# Designing a nanobody against a DUF2283 protein

A surface that mixes charged and hydrophobic groups poses a chemical problem: a binder must cover the nonpolar patches while offering partners to the charges it takes out of water. One such surface, formed largely by β-strands, belongs to a DUF2283 domain-containing protein from Alphaproteobacteria.

Target sequence: MKLSYDPKANVAYIRLRERRGDVETLEITADFFVDIDETGAVCGIELLNANEQLVAGDDGRLVFVNQMNGESGELRVA

Starting nanobody: QVQLQESGGGLVQAGGSLRLSCAASGRTSDVRVMGWFRQAPGKEREFVAAVRLFIGDTYYADSVKGRFTISRDNAKNTVFLQMNSLKPEDTAVYYCAGVRALPSKLLPSSWSYWGKGTQVTVSS

This is the structural model for those sequences.
């Protein structure tokens, strides 16, 4: 999984997996798009207005939490 | 509200190369995917290539894979189509197109913005 984020352009993309076959993009909201491949799997998510969506409420940090063992990590993204 | 302008078309001999450019202006934030279609005389407009502007993912028609390369320069709101190993069957009017979200079948009717087209003629 790879998060690409450009705070100047205010856009982000989450690549969940490599696509299998052709891709269709579904607009869920004006700022949230989902890429679905031919297998019906979500392969990516594009976020517009990404500064508001990614970092609001987390003080400019991306937080990862493993609920099985309680491990966590942070990445400052803004 | 988005204007697309192509350039770089012309006459070239088979086996040669051309580079097309398409500059976008206006409300360019409404365009997340740009690409190229072409229409030969007596044929329907067909998909050639597309690029996702933020992530750079590319998509090609089977007939041009390995010969054509699409790229973008986001600072200039411009996409390019490098066409190598040209064949007479590549002769067509080439249209730049833009859309907010990548459509599933890449049909011309699914794209929102269009340029006026540029002629490419490949002589044998």

All structures and outcomes here were predicted by models, and none was checked by experiment. Residues are numbered sequentially along each chain, without an antibody numbering scheme.

In the starting nanobody, R32 of CDR1 and R52 of CDR2 formed salt bridges with target E46, and R52 also paired with target D35. The rest of CDR2 reached toward target Y13, R15 and R19, while CDR3 lay along target residues 23 to 33. Each round made substitutions in the current lead, initially this design, and was compared with it.

## The CDR2 and CDR3 contacts

Round 1, I55M/L102S, gave a predicted loss. Binder I55 had rested on target Y13, while L102 had touched target V23 and shared a backbone hydrogen bond with T25. Serine offered less nonpolar surface and methionine more flexibility, but without a reliable pose neither could be blamed.

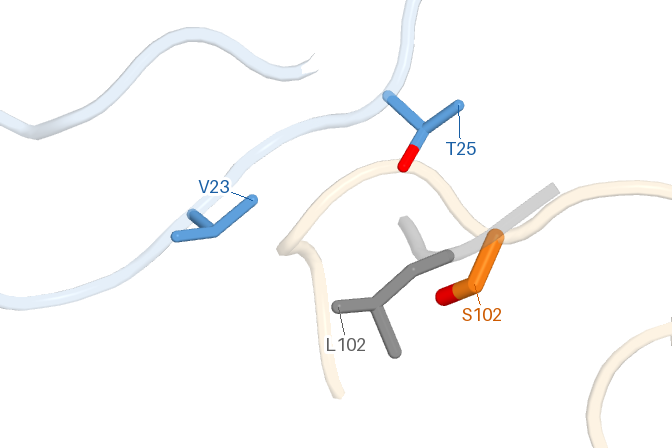
L102S near target V23 and T25, with the variant laid onto the earlier pose; in close-ups, old side chains are gray, new ones orange and target residues blue. The close-ups each come from a single predicted structure, whose polar contacts are dashed; the discussion ignores those that don't recur across predictions.

In round 2, L102Y/S104N left predicted binding about unchanged, and the lead stayed. Tyrosine only grazed target T25, and asparagine kept little of serine's contact with target E24. Target R19 traded its hydrogen bond with binder Y59 for a salt bridge with D57, and binder F54 reached target Y5, perhaps compensating.

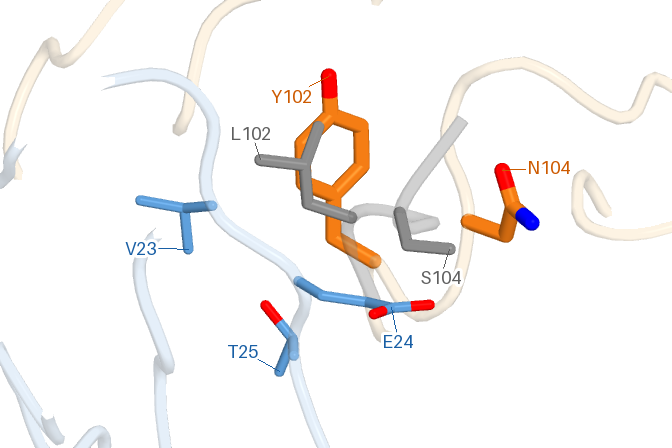
L102Y/S104N beside target V23, E24 and T25.

F54V/D57Q, in round 3, was predicted to destabilize the complex. Binder F54 had covered target S4, D6, V11, A12 and Y13, and D57 had paired with target R15. No dependable pose emerged, though losing both a broad ring and a complementary charge could plausibly explain the result.

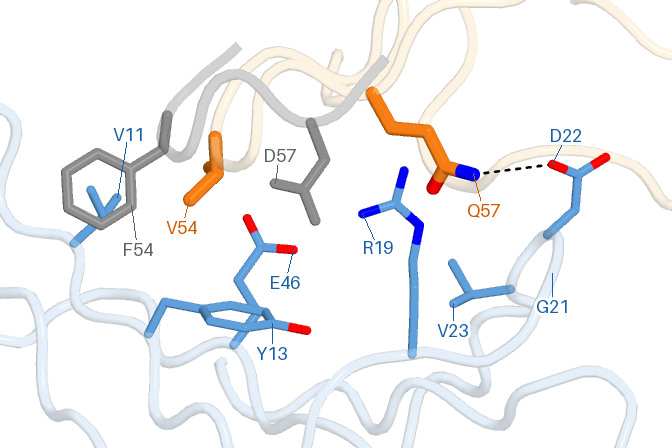
F54V/D57Q with target residues including V11, Y13 and R19.

Round 4 tried R100H/S104R, with essentially no predicted change, and was not kept. Histidine retained contact with target F33 but lacked arginine's salt bridge to E27 and hydrogen bond to the A30 backbone. R104 lay against target E24, as serine had, while binder R32 gained target F33 and Y59 lost its bond to target R19. The polar contacts of R100 thus seemed dispensable in this setting.

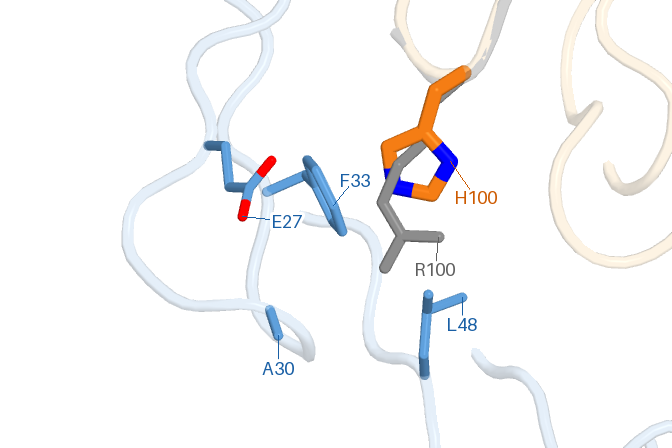
R100H among target E27, A30, F33 and L48.

## Around the target's acidic residues

Round 5, R32S/R52Y/I55N/R100F, brought a large predicted loss. It removed three arginines that had paired with target E46, D35 and E27, and placed a polar amide where isoleucine had met target Y13. The pose became uncertain, probably in part because neutral side chains could not balance those carboxylates.

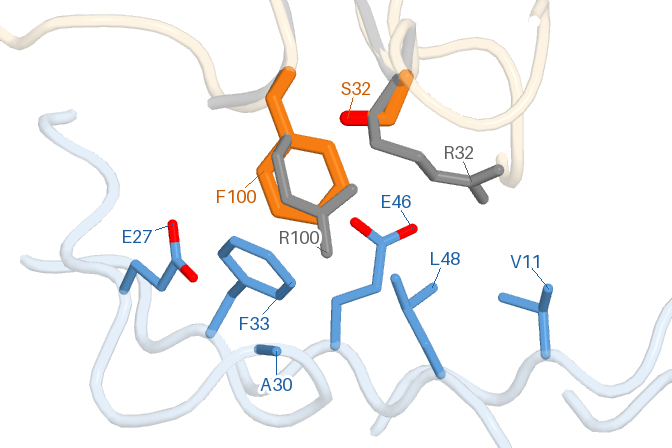
R100F and R32S, laid onto the earlier pose, near target E27, F33, E46 and L48.

Round 6, I55P/A101H/L102G/K105R, brought a large predicted gain and became the current lead. Binder K105 had made no lasting contact, but R105 formed a salt bridge with target D35, hydrogen-bonded to T25 and lay against V23, while its backbone bonded to D22 and V23. Arginine's branched guanidinium can serve several partners at once, which may have suited this spot.

Binder H101 kept alanine's contacts with target T25 and F33 and added a hydrogen bond to E27. G102 gave up contact with target V23 but preserved the backbone bond to T25, and P55 still rested on target Y13.

Elsewhere, binder S104 moved from target E24 to a hydrogen bond with D22, R52 reached target Y13, and F54 reached Y5. Binder R32 left target L48, and Y59 lost its bond to R19. The four substitutions came together, so none earned the credit alone.

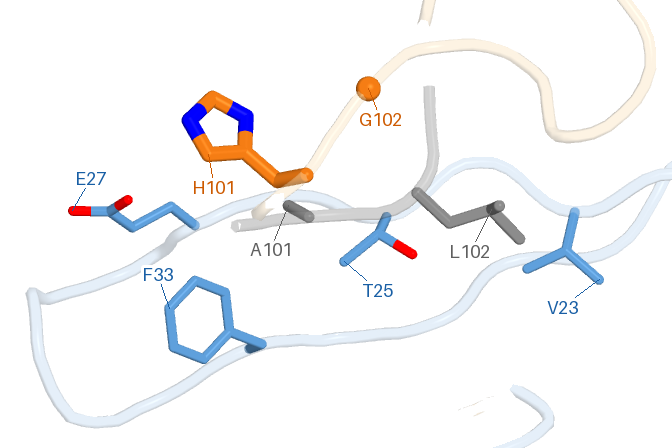
A101H/L102G along target V23, T25, E27 and F33.

Y59H/G102D, in round 7, was predicted to destabilize the complex greatly. Binder Y59 had leaned on target R19 and V23, and G102 had bonded to the T25 backbone. With no trustworthy pose, one can only suspect that aspartate strained the loop or was repelled by the acidic surface.

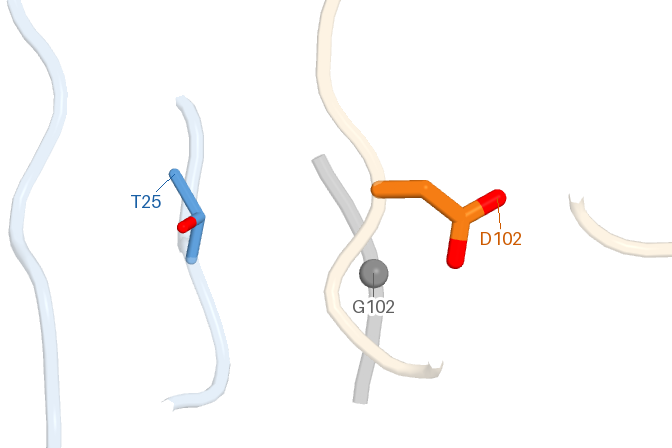
G102D beside target T25.

A large predicted loss followed R32E/R52L/Y59S/R100G in round 8. The three arginine positions lost their positive charges, glutamate put a like charge where target E46 had found a partner, and serine offered target R19 and V23 less surface. No pose could be settled on, but the charge mismatch echoed round 5.

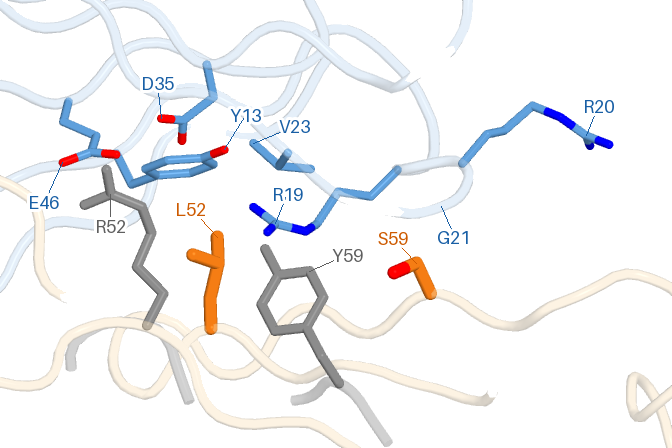
R52L/Y59S with target residues including Y13, R19, D35 and E46.

## The CDR3 loop and its neighbors

Round 9 introduced R105Y/L106G, for a large predicted loss. Tyrosine could not reproduce arginine's salt bridge with target D35, and glycine removed the leucine side chain that had touched target D22. Either might have loosened the loop, although the variant could not be placed reliably.

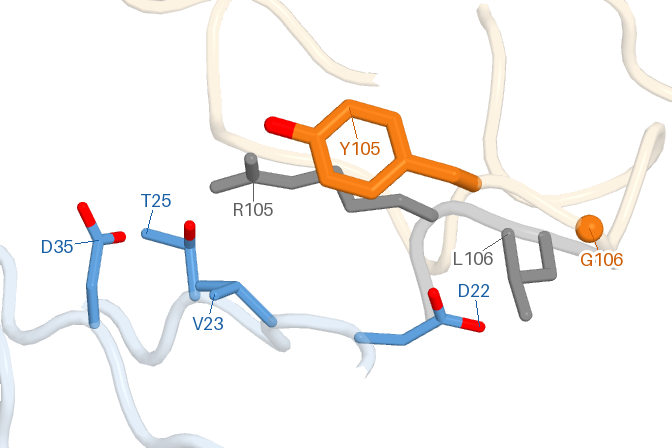
R105Y/L106G near target D22, V23, T25 and D35.

In round 10, R52Q/F54L/P55A/Y59H was predicted to destabilize the complex severely. Binder R52, F54 and P55 had all touched target Y13, with R52 also bridging D35 and E46, while Y59 had covered R19 and V23. The binding mode was unresolved, but lost charge and thinner packing were plausible causes.

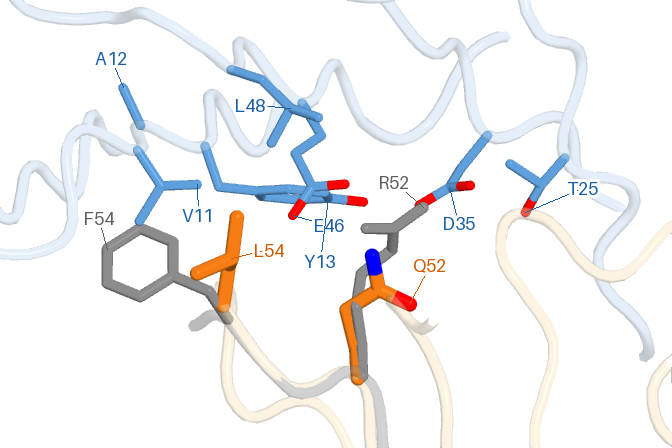
F54L and R52Q, laid onto the earlier pose, near target V11, Y13, D35 and E46.

R32Y/R105W produced a large predicted loss in round 11. Aromatic rings replaced the arginines that had paired with target E46 and D35. No convincing pose remained, suggesting that bulk was a poor replacement for charge at one or both positions.

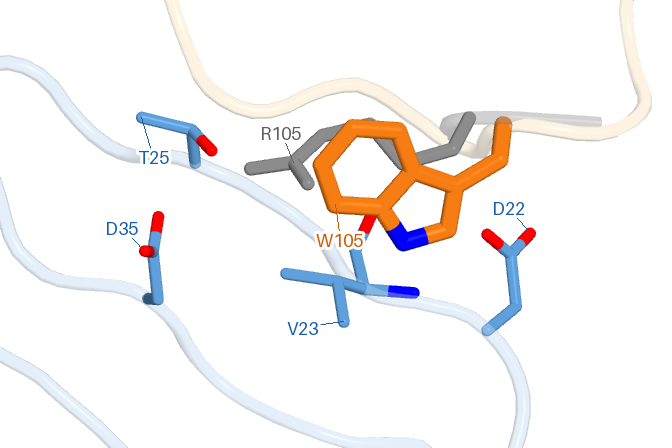
R105W, laid onto the earlier pose, beside target D22, V23, T25 and D35.

For round 12, H101A/G102I/R105Y/W111Y, the predicted loss was large. A101 touched only target F33, giving up T25 and E27. Y105 still met target D22 and V23 but lacked the D35 salt bridge and the hydrogen bonds to T25 and V23, and binder L106 left D22. I102 kept the backbone bond to target T25, and position 111 had no lasting contact before or after. The lost polar contacts seemed the likeliest cause.

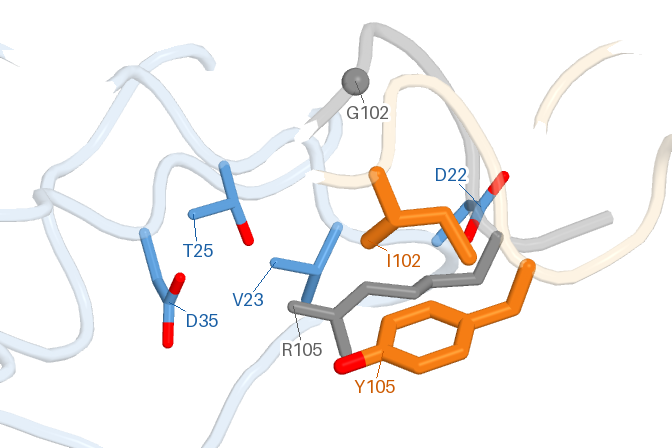
R105Y and G102I with target D22, V23, T25 and D35.

Round 13, R32K/H101G, was predicted to destabilize the complex strongly. Despite keeping the charge, K32 left target E46 for L48 and the A9 backbone. G101 lost the E27 hydrogen bond and only brushed target F33, E46 and L48. The binder shifted, with F54 leaving target A12 and Y13, and R100 leaving F33. New salt bridges from binder K65 and R100 to target D22 and D31 apparently did not compensate, and binder D62 came near the like-charged D22.

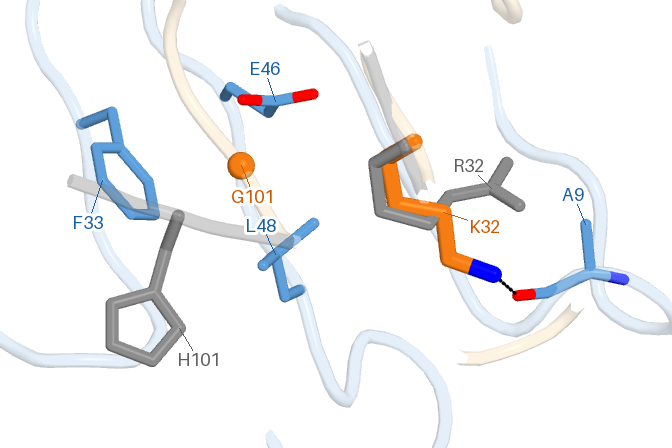
H101G/R32K near target A9, F33, E46 and L48, with the old binder laid onto the new pose.

## The edge near target R19 and D22

Round 14 combined R32V/D57S/Y59F/R105Y and showed a large predicted loss. It removed the charges that binder positions 32, 57 and 105 had offered to target E46, R15 and D35, which probably mattered more than the hydroxyl of Y59. The pose was too uncertain to confirm this.

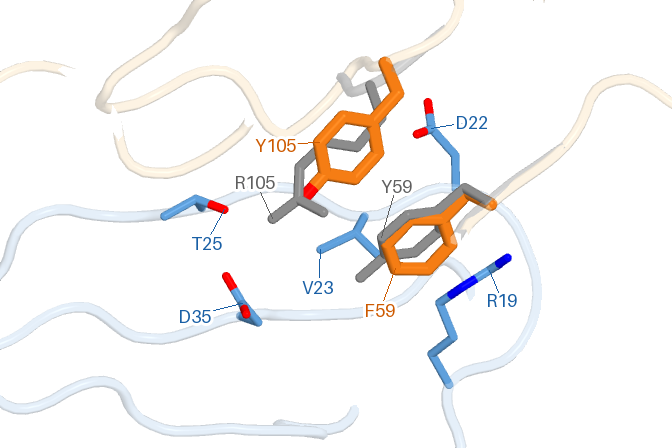
R105Y and Y59F, laid onto the earlier pose, near target R19, D22, V23 and D35.

With S104L/L106Q, round 15 registered a large predicted loss. Both binder positions had contacted target D22, serine by a hydrogen bond and leucine by packing. Exchanging their polar and nonpolar characters may have spoiled that fit, though no secure pose was available.

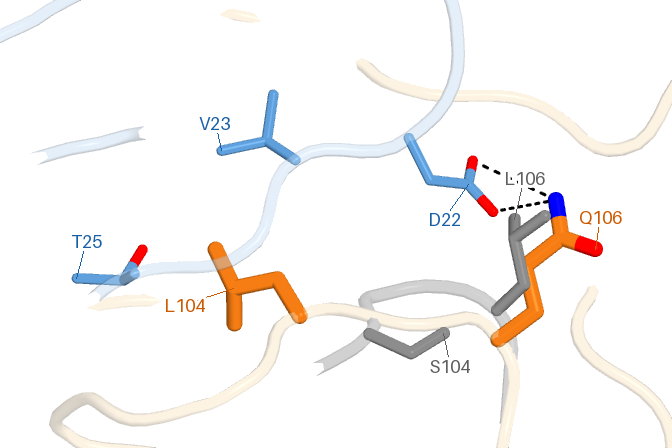
S104L/L106Q beside target D22, V23 and T25.

Y59F/S104E/R105K/L106A, in round 16, was predicted to destabilize the complex greatly. Glutamate replaced the hydrogen-bond donor to target D22 with a like charge, and alanine shortened the neighboring contact. Lysine lacked arginine's array of donors for target T25 and D35, while phenylalanine kept a ring at position 59. Without a clear pose, these effects could not be separated.

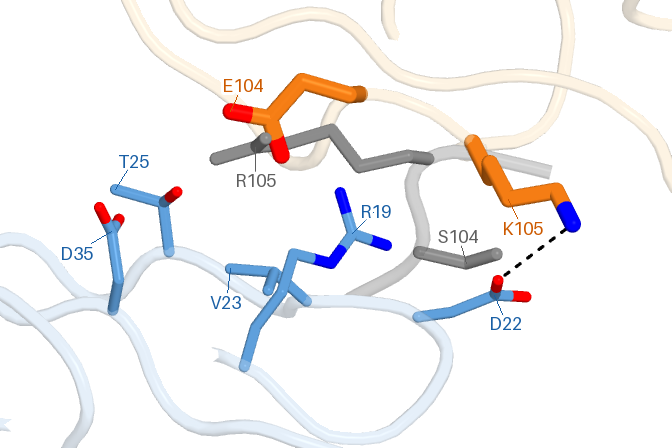
R105K and S104E with target R19, D22, V23, T25 and D35.

Round 17, Y59V/V99I, gave a predicted gain and became the current lead. Valine still touched target R19 but, unlike tyrosine, missed V23, and binder position 99 had no lasting target contact in either form. The contacts did not explain the gain, which could have come from either substitution.

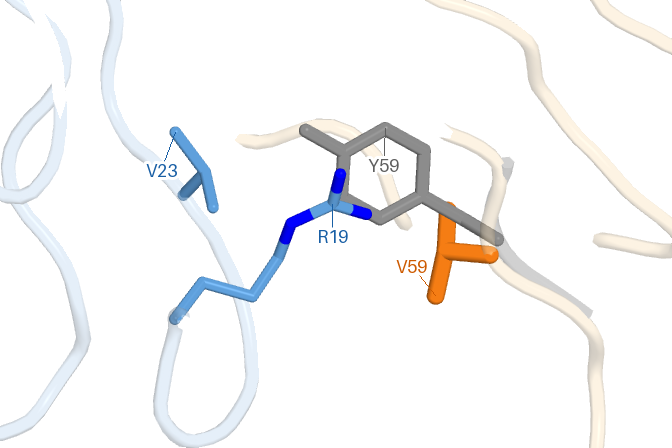
Y59V beside target R19 and V23.

## The interface as a whole

The best design came from round 17 and carried I55P/Y59V/V99I/A101H/L102G/K105R. It showed a large predicted gain over the start, with moderate confidence in the modelled interface.

Final nanobody: QVQLQESGGGLVQAGGSLRLSCAASGRTSDVRVMGWFRQAPGKEREFVAAVRLFPGDTVYADSVKGRFTISRDNAKNTVFLQMNSLKPEDTAVYYCAGIRHGPSRLLPSSWSYWGKGTQVTVSS

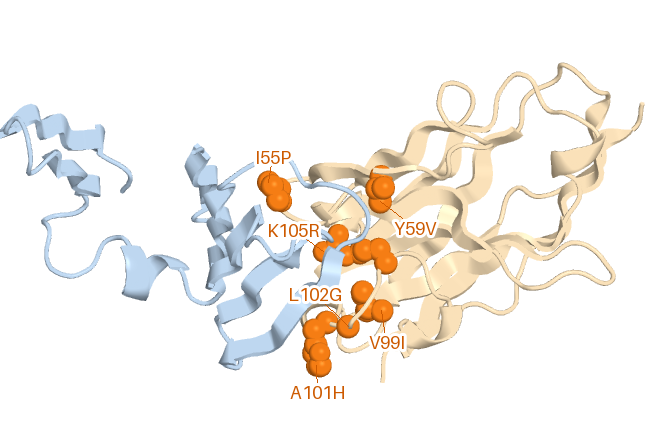
The final complex, with the target pale blue, the binder pale orange and side chains that differ from the start as orange spheres.

The predictions favored binder arginines at 32, 52 and 105 to meet target E46 and D35, and a broad aromatic side chain at 54 over the patch around target V11 and Y13. Binder P55 also touched Y13, while D57 complemented target R15. In CDR3, they favored histidine at 101 against target T25 and E27, glycine at 102 with its backbone bonded to T25, and serine at 104 and leucine at 106 beside target D22. Position 59 did not need a ring, and the polar contacts of R100 appeared replaceable in the starting design.

They argued against neutralizing or reversing the charges facing target D35 and E46, assuming lysine could stand in for arginine, shrinking F54, or adding acids at binder positions 102 and 104. Since every round changed several residues, these preferences are inferences from combinations.